Student: The target is a DUF2691 family protein from Bacteroidales: MQNLRSIMMKNRLQFLLRKNAGKQHLEIYQEEVSKLVIGKDIKVMSLEESDMILKMISDNMLFEQSNLAWSAKQIPFQDKHILKKIISDIQLKYDDIVYMQIKNSDICGLALLDRIDMFNVSFHYEDDSSGLITFYDKSLTNMLVVDFYEEWNEYFYDIEIHGKQWSYLVL

The starting design is a 66-residue minibinder: MDYFELKLQVKEAVKKAIEIYEKYAEGGDIDEFVEEVVKEIEDERVRELAAKTLRRRLNARRERRS

The predicted pose of the binder on its target:
Amino acid sequence: MQNLRSIMMKNRLQFLLRKNAGKQHLEIYQEEVSKLVIGKDIKVMSLEESDMILKMISDNMLFEQSNLAWSAKQIPFQDKHILKKIISDIQLKYDDIVYMQIKNSDICGLALLDRIDMFNVSFHYEDDSSGLITFYDKSLTNMLVVDFYEEWNEYFYDIEIHGKQWSYLVL
Amino acid sequence: MDYFELKLQVKEAVKKAIEIYEKYAEGGDIDEFVEEVVKEIEDERVRELAAKTLRRRLNARRERRS
């Protein structure tokens, strides 16, 4: 009983601290989101709404490594046609919202895109501080991971697709 | 921890380790360096993936220099 109450109070405090940290970072976060997305008035979900989605993913271990259906690694940064094709293929068969996760989504909230082809595939590496960008479909059955990185003065990106619907579309 | 957070933590740990390697450990035993730097990582999945990534990158660097 006392351990359960203590855990609940720690969780509440942790949430309030995250929400406060998120408020302090929100302007920068919204600028980062705006560089990654084509269009205006991109919605950033409330932390409460975002936590519901992210908790469902983590508690049910969705999109773990064993669910990886397709990947491509060490694509040269300038070679964006592969990413463009994947986005286009997904959009052709999935015309609905996507959740976009980037660094600090856990304190500021997931971005909500009306369509996956709103993702700015031409963004520069410096437009997102981590280079790690993830998209989820509405039903949380598919995930696209794009990971931009530098390796010994060369720039690359990796793509991962989890889920049958999205991976089948690009095969 | 969701998969995004796992990858982000691995990515950040690897970046820090490479900076340390370049400054203090270049030319030394790669496996010893990797084991030393990742032992402070508490999460086992993060530790394993960071170690694997570091070995790949450091061995690739050594091969390019030779």

How does it sit?

Tutor: Mainly with helices 1 and 3 against the target's strands and adjoining loops. On helix 1, Tyr3 and Phe4 cover a partly hydrophobic patch, while Lys7 and Lys11 pair with target Glu160 and Asp147. Binder Ile18, Glu22, Leu58 and Arg61 gather around target Trp152. All structures and binding changes here come from computation, not measurement.

Student: In the binder's opening loop, Asp2 hydrogen-bonds to target Gln101. What does p.Asp2Glu do to the interaction?

Tutor: Nothing notable; it is predicted to hold. The longer acid keeps that bond and reaches target Ser58, to no evident benefit.

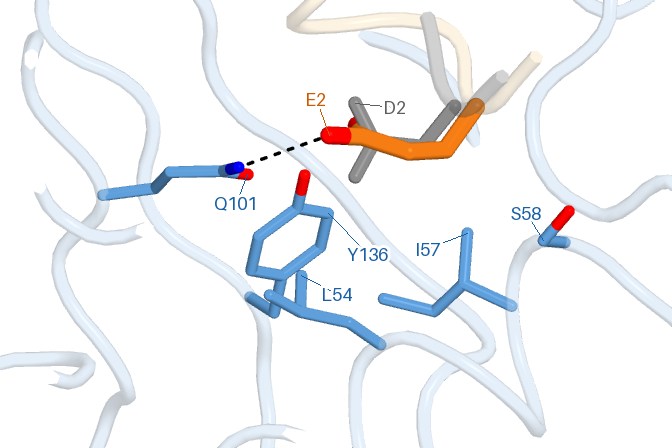
Binder p.Asp2Glu near target Ser58 and Gln101, with the old side chain gray, the new one orange and target residues blue. Here and below, any dashes link polar atoms that lie close in one sampled model; a bond that most other predictions lack is treated as absent in the text.

Student: If p.Asp2Ser were built, replacing that same partner of target Gln101, would it beat the running best?

Tutor: Probably not; they'd be even. Serine loses the hydrogen bond and only grazes target Ser58, so that bond seems dispensable.

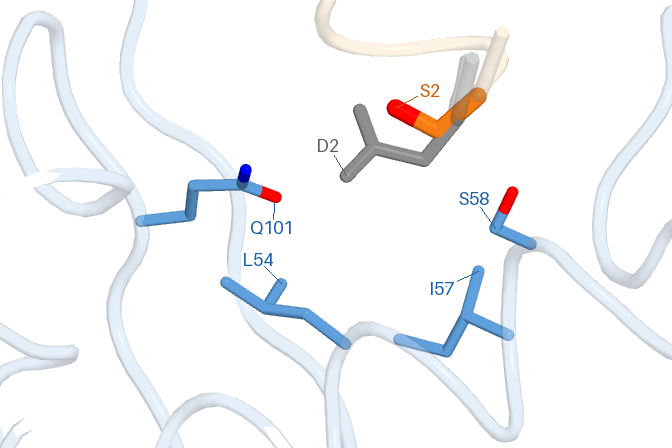
Binder p.Asp2Ser near target Ser58 and Gln101.

Student: Phe4 lies against target Gln101, Ile102, Lys103, Leu132 and Thr134. Does p.Phe4Tyr give better affinity?

Tutor: No, predicted affinity is about equal. The ring keeps much of its packing, and tyrosine hydrogen-bonds to the target backbone at Lys103 and Leu132. Those bonds may merely repay the cost of stripping water from a hydroxyl.

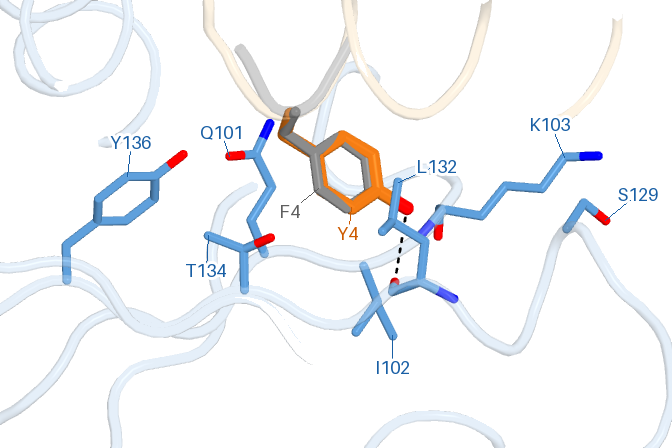
Binder p.Phe4Tyr among target Gln101, Ile102, Lys103 and Leu132.

Student: Glu22, on helix 1, rests on target Trp152. Is binding preserved with p.Glu22Asp?

Tutor: Essentially preserved, in the prediction. The shorter acid still touches the tryptophan and adds a hydrogen bond, which may be too exposed to count for much.

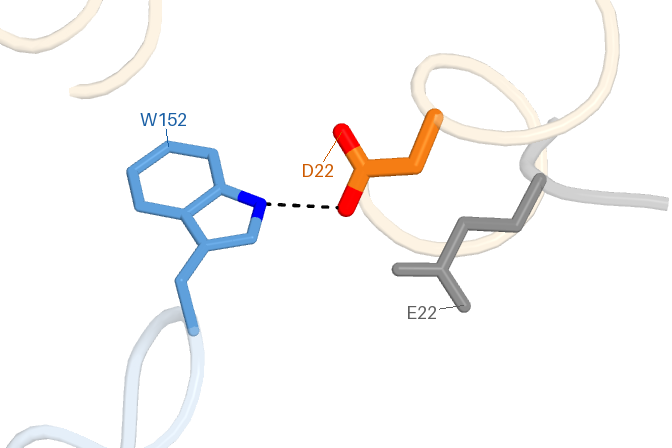
Binder p.Glu22Asp beside target Trp152.

Student: Arg57, on helix 3, salt-bridges target Glu151, and its backbone hydrogen-bonds to target Trp152. Good or bad for binding: p.Arg57His?

Tutor: Neither, as modelled. Histidine gives up those links and settles against target Tyr149, while binder Arg65 reaches target Trp152. The new packing may offset the losses.

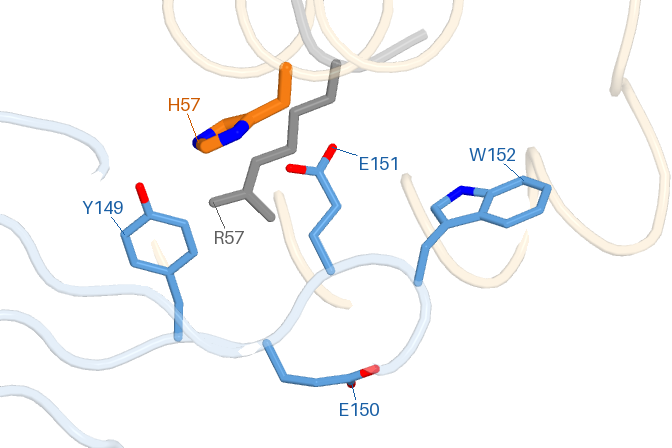
Binder p.Arg57His near target Tyr149, Glu151 and Trp152.

Student: Further along helix 3, Arg61 leans on target Trp152. What does p.Arg61His do?

Tutor: It is predicted to tighten the interaction, making this mutant the running best. Histidine touches the same tryptophan, which now also hydrogen-bonds to binder Glu22, and binder Arg56 meets target Lys73. A compact ring may suit the indole better than flexible arginine, though the contacts alone don't establish that.

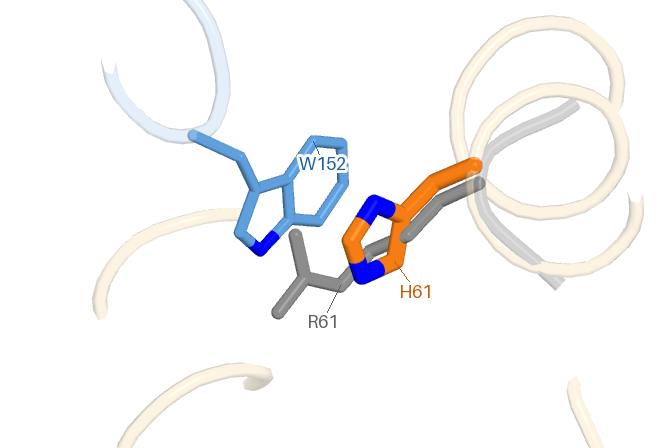
Binder p.Arg61His beside target Trp152, with the old binder laid onto the new pose.

Student: Glu26, in a binder loop, just brushes target Trp152. Would adding p.Glu26Phe beat the His61 design?

Tutor: Probably not; they'd be level. Phenylalanine finds no lasting contact with the target, so its ring apparently has nothing to offer here.

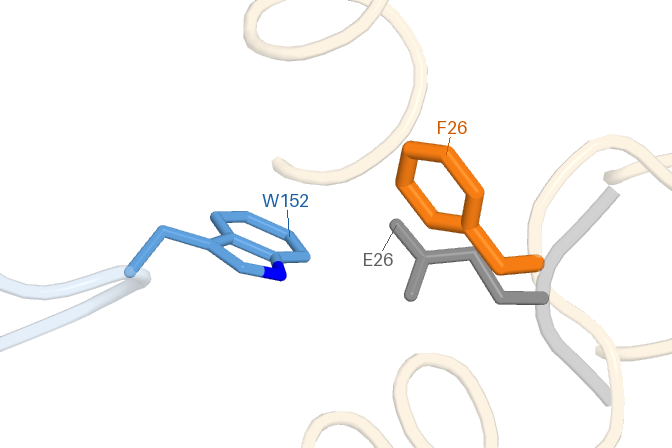
Binder p.Glu26Phe near target Trp152.

Student: Glu22 now both touches and hydrogen-bonds to target Trp152. Does p.Glu22Leu improve affinity?

Tutor: No, computed affinity is about the same. Leucine keeps the packing but cannot form the bond, which suggests the bond is not essential.

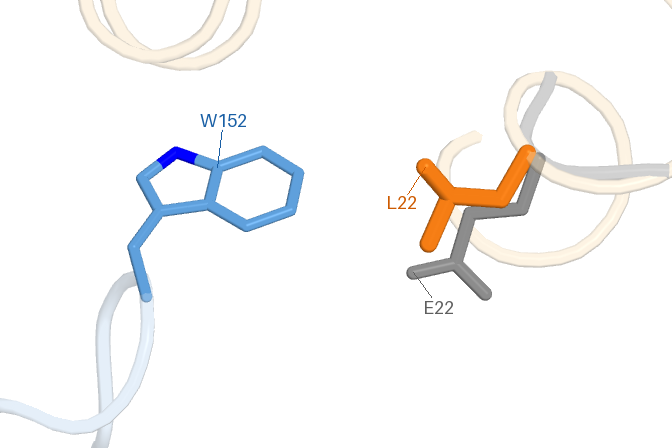
Binder p.Glu22Leu beside target Trp152, with the old binder laid onto the new pose.

Student: Lys11 touches target Gly131, salt-bridges Asp147 and hydrogen-bonds to the backbone of Phe148. Is binding preserved with p.Lys11Phe?

Tutor: No, predicted binding is reduced. The ring lies against target Tyr149 but replaces neither polar link. An acid and a backbone carbonyl probably need the charged hydrogen-bond donor that lysine supplies.

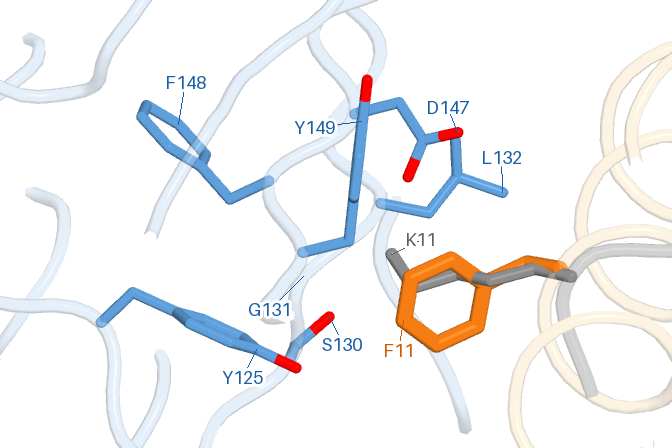
Binder p.Lys11Phe near target Asp147, Phe148 and Tyr149.

Student: Tyr3 contacts target Phe63, Met143 and His162, and hydrogen-bonds to Glu160. Good or bad: p.Tyr3Ala?

Tutor: Bad, by the prediction. Alanine retains only the contact with target Phe63. Losing the ring likely uncovers the patch, though the hydroxyl goes too, so their contributions can't be separated.

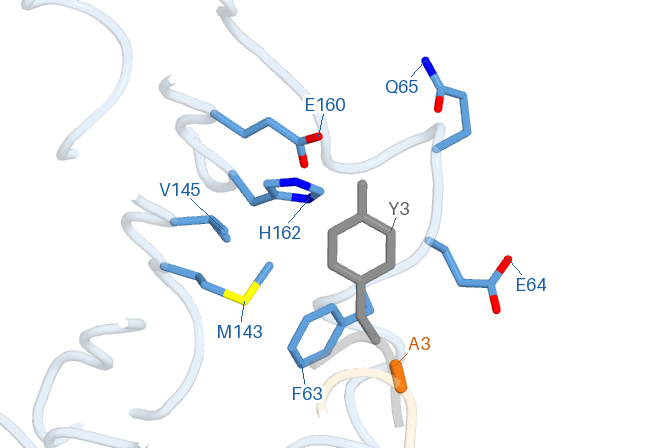
Binder p.Tyr3Ala near target Phe63, Met143, Glu160 and His162.

Student: With His61 present and Glu22 bonded to target Trp152, what does p.Glu22Asp do?

Tutor: The modelled interaction holds. Aspartate keeps the hydrogen bond but loses the packing. Together with the leucine mutant, this suggests a tolerant position.

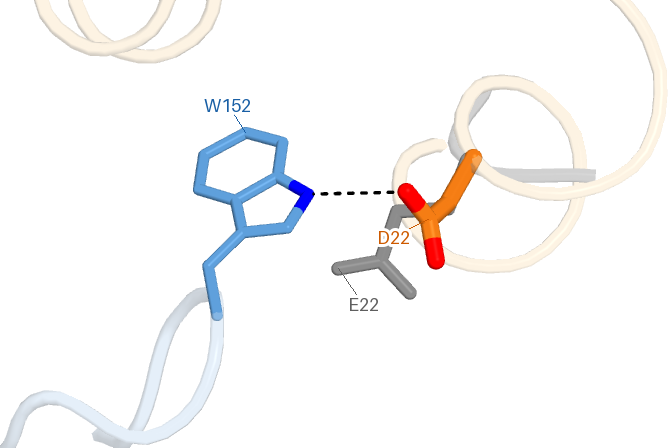
Binder p.Glu22Asp beside target Trp152.

Student: Lys15, on helix 1, has no stable partner on the target. Would p.Lys15Leu beat the running best?

Tutor: Probably not; expect a tie. Leucine reaches target Asp128, but a hydrocarbon side chain presumably gains little against an acid.

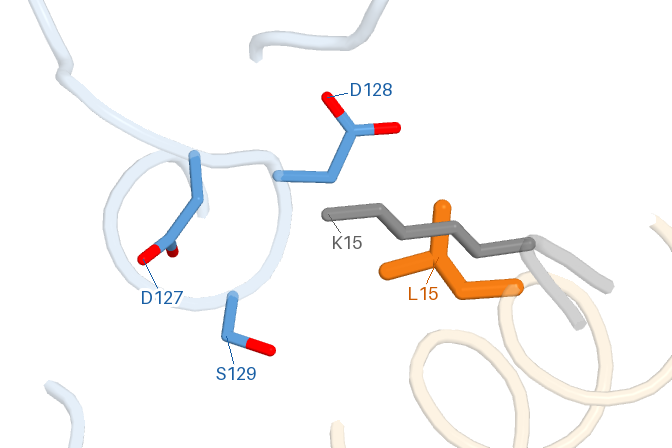
Binder p.Lys15Leu near target Asp127, Asp128 and Ser129.

Student: Arg45, on helix 3, initially paired with target Glu64 but only skims it in the running best. Does p.Arg45His raise affinity?

Tutor: No, predicted affinity is much the same. Histidine makes no persistent target contact, and there was apparently little to lose.

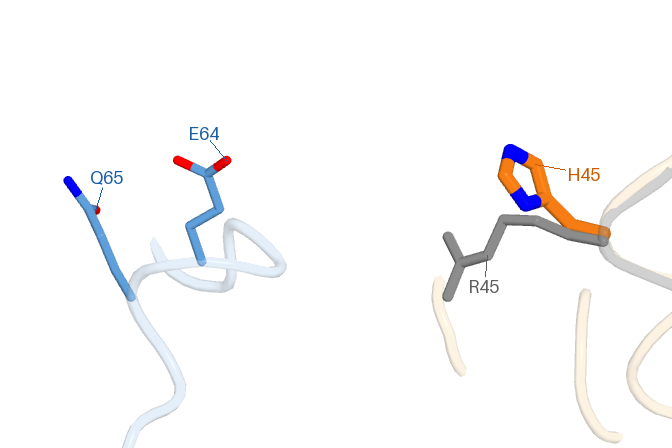
Binder p.Arg45His near target Glu64 and Gln65.

Student: Phe4 still sits between target residues Gln101 to Lys103, Leu132 and Thr134. Is binding preserved with p.Phe4Ile?

Tutor: No, it is computed to fall. Isoleucine touches target Gln101, Thr134 and Met143 but lets go of Ile102, Lys103 and Leu132. A short, branched side chain probably cannot span the site as either aromatic ring does.

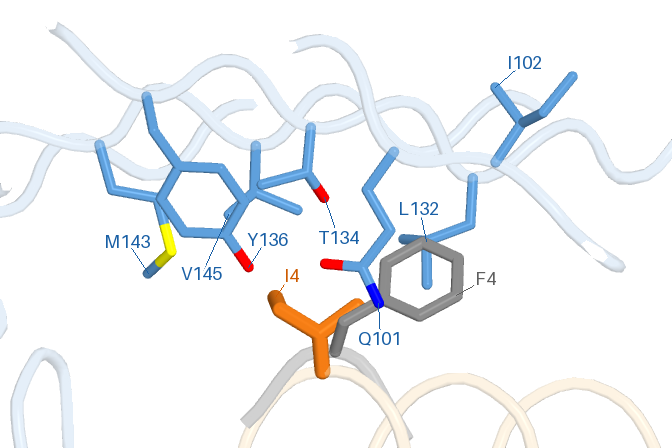
Binder p.Phe4Ile among target Gln101, Leu132, Thr134 and Met143.

Student: Leu58, on helix 3, is another neighbor of target Trp152. Good or bad: p.Leu58Tyr?

Tutor: Neither, in the model. Tyrosine rests on the same tryptophan, and binder Arg64 reaches target Phe156. Leucine may already supply all the useful packing at this position.

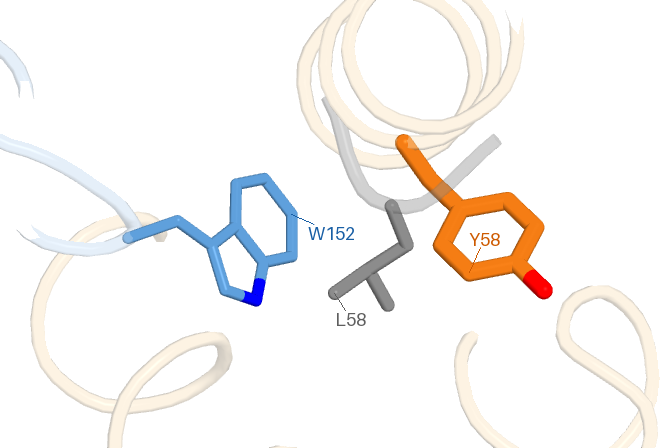
Binder p.Leu58Tyr beside target Trp152.

Student: Leu8, on helix 1, touches target Lys103 and Leu132. What does p.Leu8Tyr do?

Tutor: No notable change is predicted. Tyrosine keeps those contacts and adds target Ser129, while binder Glu12 loses its salt bridge to target Lys103. Extra bulk seems to be accommodated without reward.

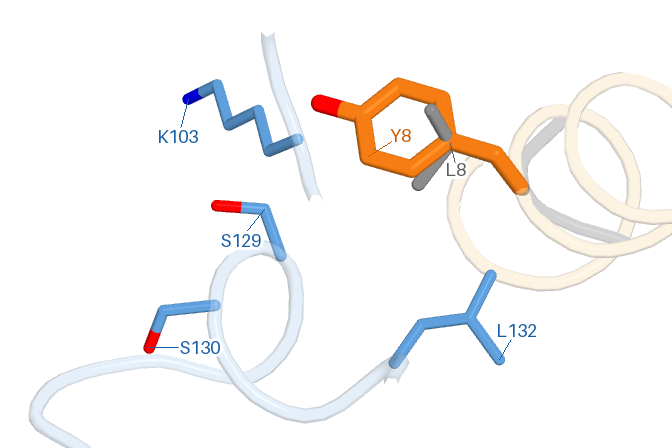
Binder p.Leu8Tyr near target Lys103, Ser129 and Leu132.

Student: Would p.Phe4Leu, replacing the ring in that site around target Ile102 and Leu132, beat the running best?

Tutor: Probably not; it would fall short. Leucine holds target Gln101, Ile102 and Leu132 but misses Lys103 and Thr134. Since tyrosine is tolerated and both aliphatic residues are predicted to weaken binding, hydrophobicity alone seems insufficient: the site likely needs a broad, flat ring.

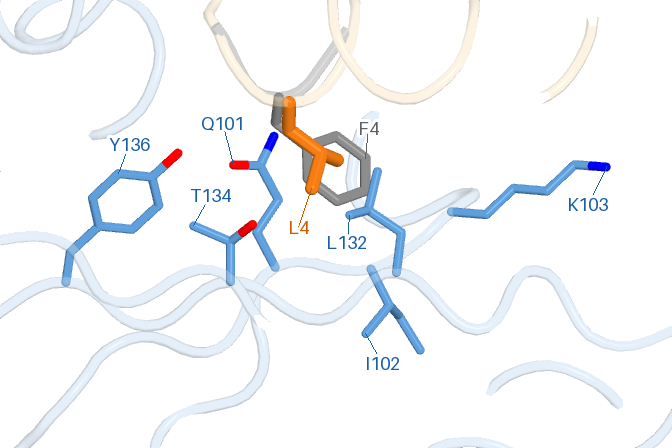
Binder p.Phe4Leu among target Gln101, Ile102, Lys103, Leu132 and Thr134.

Student: Arg56, on helix 3, lies against target Lys73, which is also positive. Does p.Arg56Asp give better affinity?

Tutor: Yes, predicted affinity is better, and this mutant, with His61 retained, becomes the running best. Aspartate salt-bridges target Lys73, plausibly turning repulsion into attraction. Binder Arg57 also gains a hydrogen bond to target Tyr149, and binder Arg64 meets target Phe156, although binder Lys52 now sits near the like charge of target Lys73.

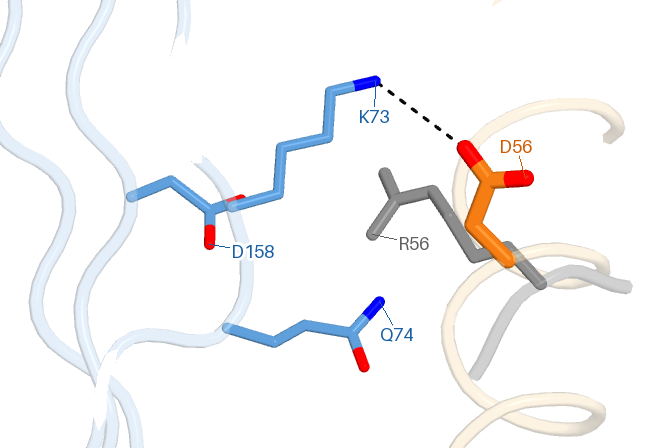
Binder p.Arg56Asp near target Lys73, Gln74 and Asp158.

Student: Arg57 now hydrogen-bonds to target Tyr149 and salt-bridges Glu151 and Asp158. Is binding preserved with p.Arg57Phe?

Tutor: No, the prediction is weaker binding. Phenylalanine scarcely reaches target Glu151 and Trp152, and binder Asp56 loses its bridge to target Lys73. This acidic region probably prefers a polar side chain. Histidine, tolerated earlier, is polar, though it replaced an arginine that had yet to form this fuller network.

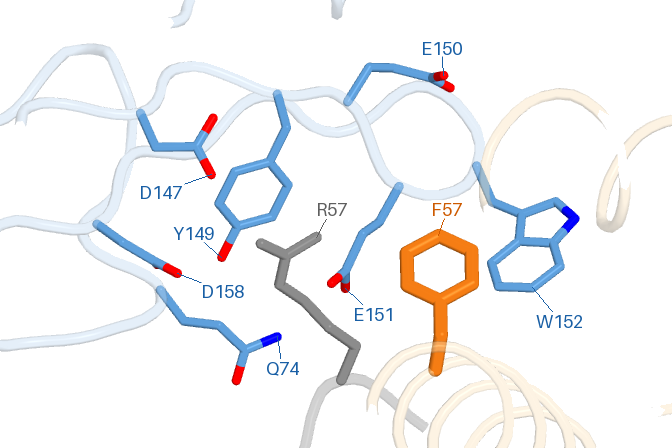
Binder p.Arg57Phe near target Tyr149, Glu151, Trp152 and Asp158.

Student: Which design comes out best overall?

Tutor: It is p.Arg56Asp/p.Arg61His, predicted to bind better than the start, with a confidently modelled interface. Its sequence is: MDYFELKLQVKEAVKKAIEIYEKYAEGGDIDEFVEEVVKEIEDERVRELAAKTLRDRLNAHRERRS

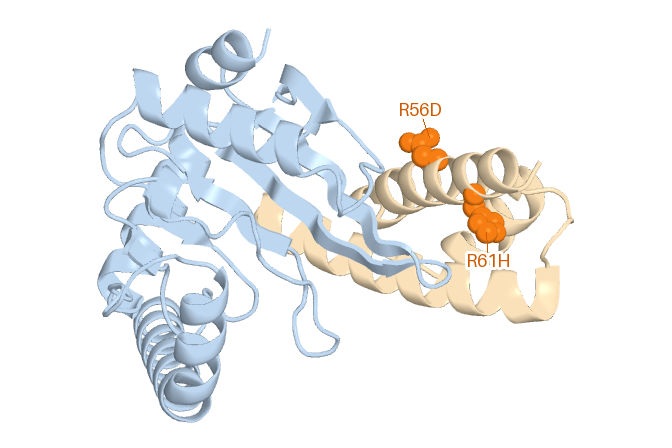
The final complex, with the target pale blue, the binder pale orange and the side chains that differ from the start as orange spheres.

Student: So what does this target want from a binder?

Tutor: On helix 1, the predictions favor aromatic anchors: Tyr3 over target Phe63, Met143 and His162, and phenylalanine or tyrosine at position 4 against target Ile102 and Leu132. They also favor Lys11, facing target Asp147 and the nearby backbone.

On helix 3, they favor an acid at 56 opposite target Lys73, arginine at 57 reaching target Tyr149, Glu151 and Asp158, and histidine at 61 against target Trp152. Binder positions 2, 8, 15, 22, 26, 45 and 58 tolerate the substitutions tried, with no clear predicted gain.

They argue against stripping Tyr3 down to alanine, putting an aliphatic residue at 4, replacing the charges at 11 or 57 with phenylalanine, and leaving arginine at 56 against the target's lysine.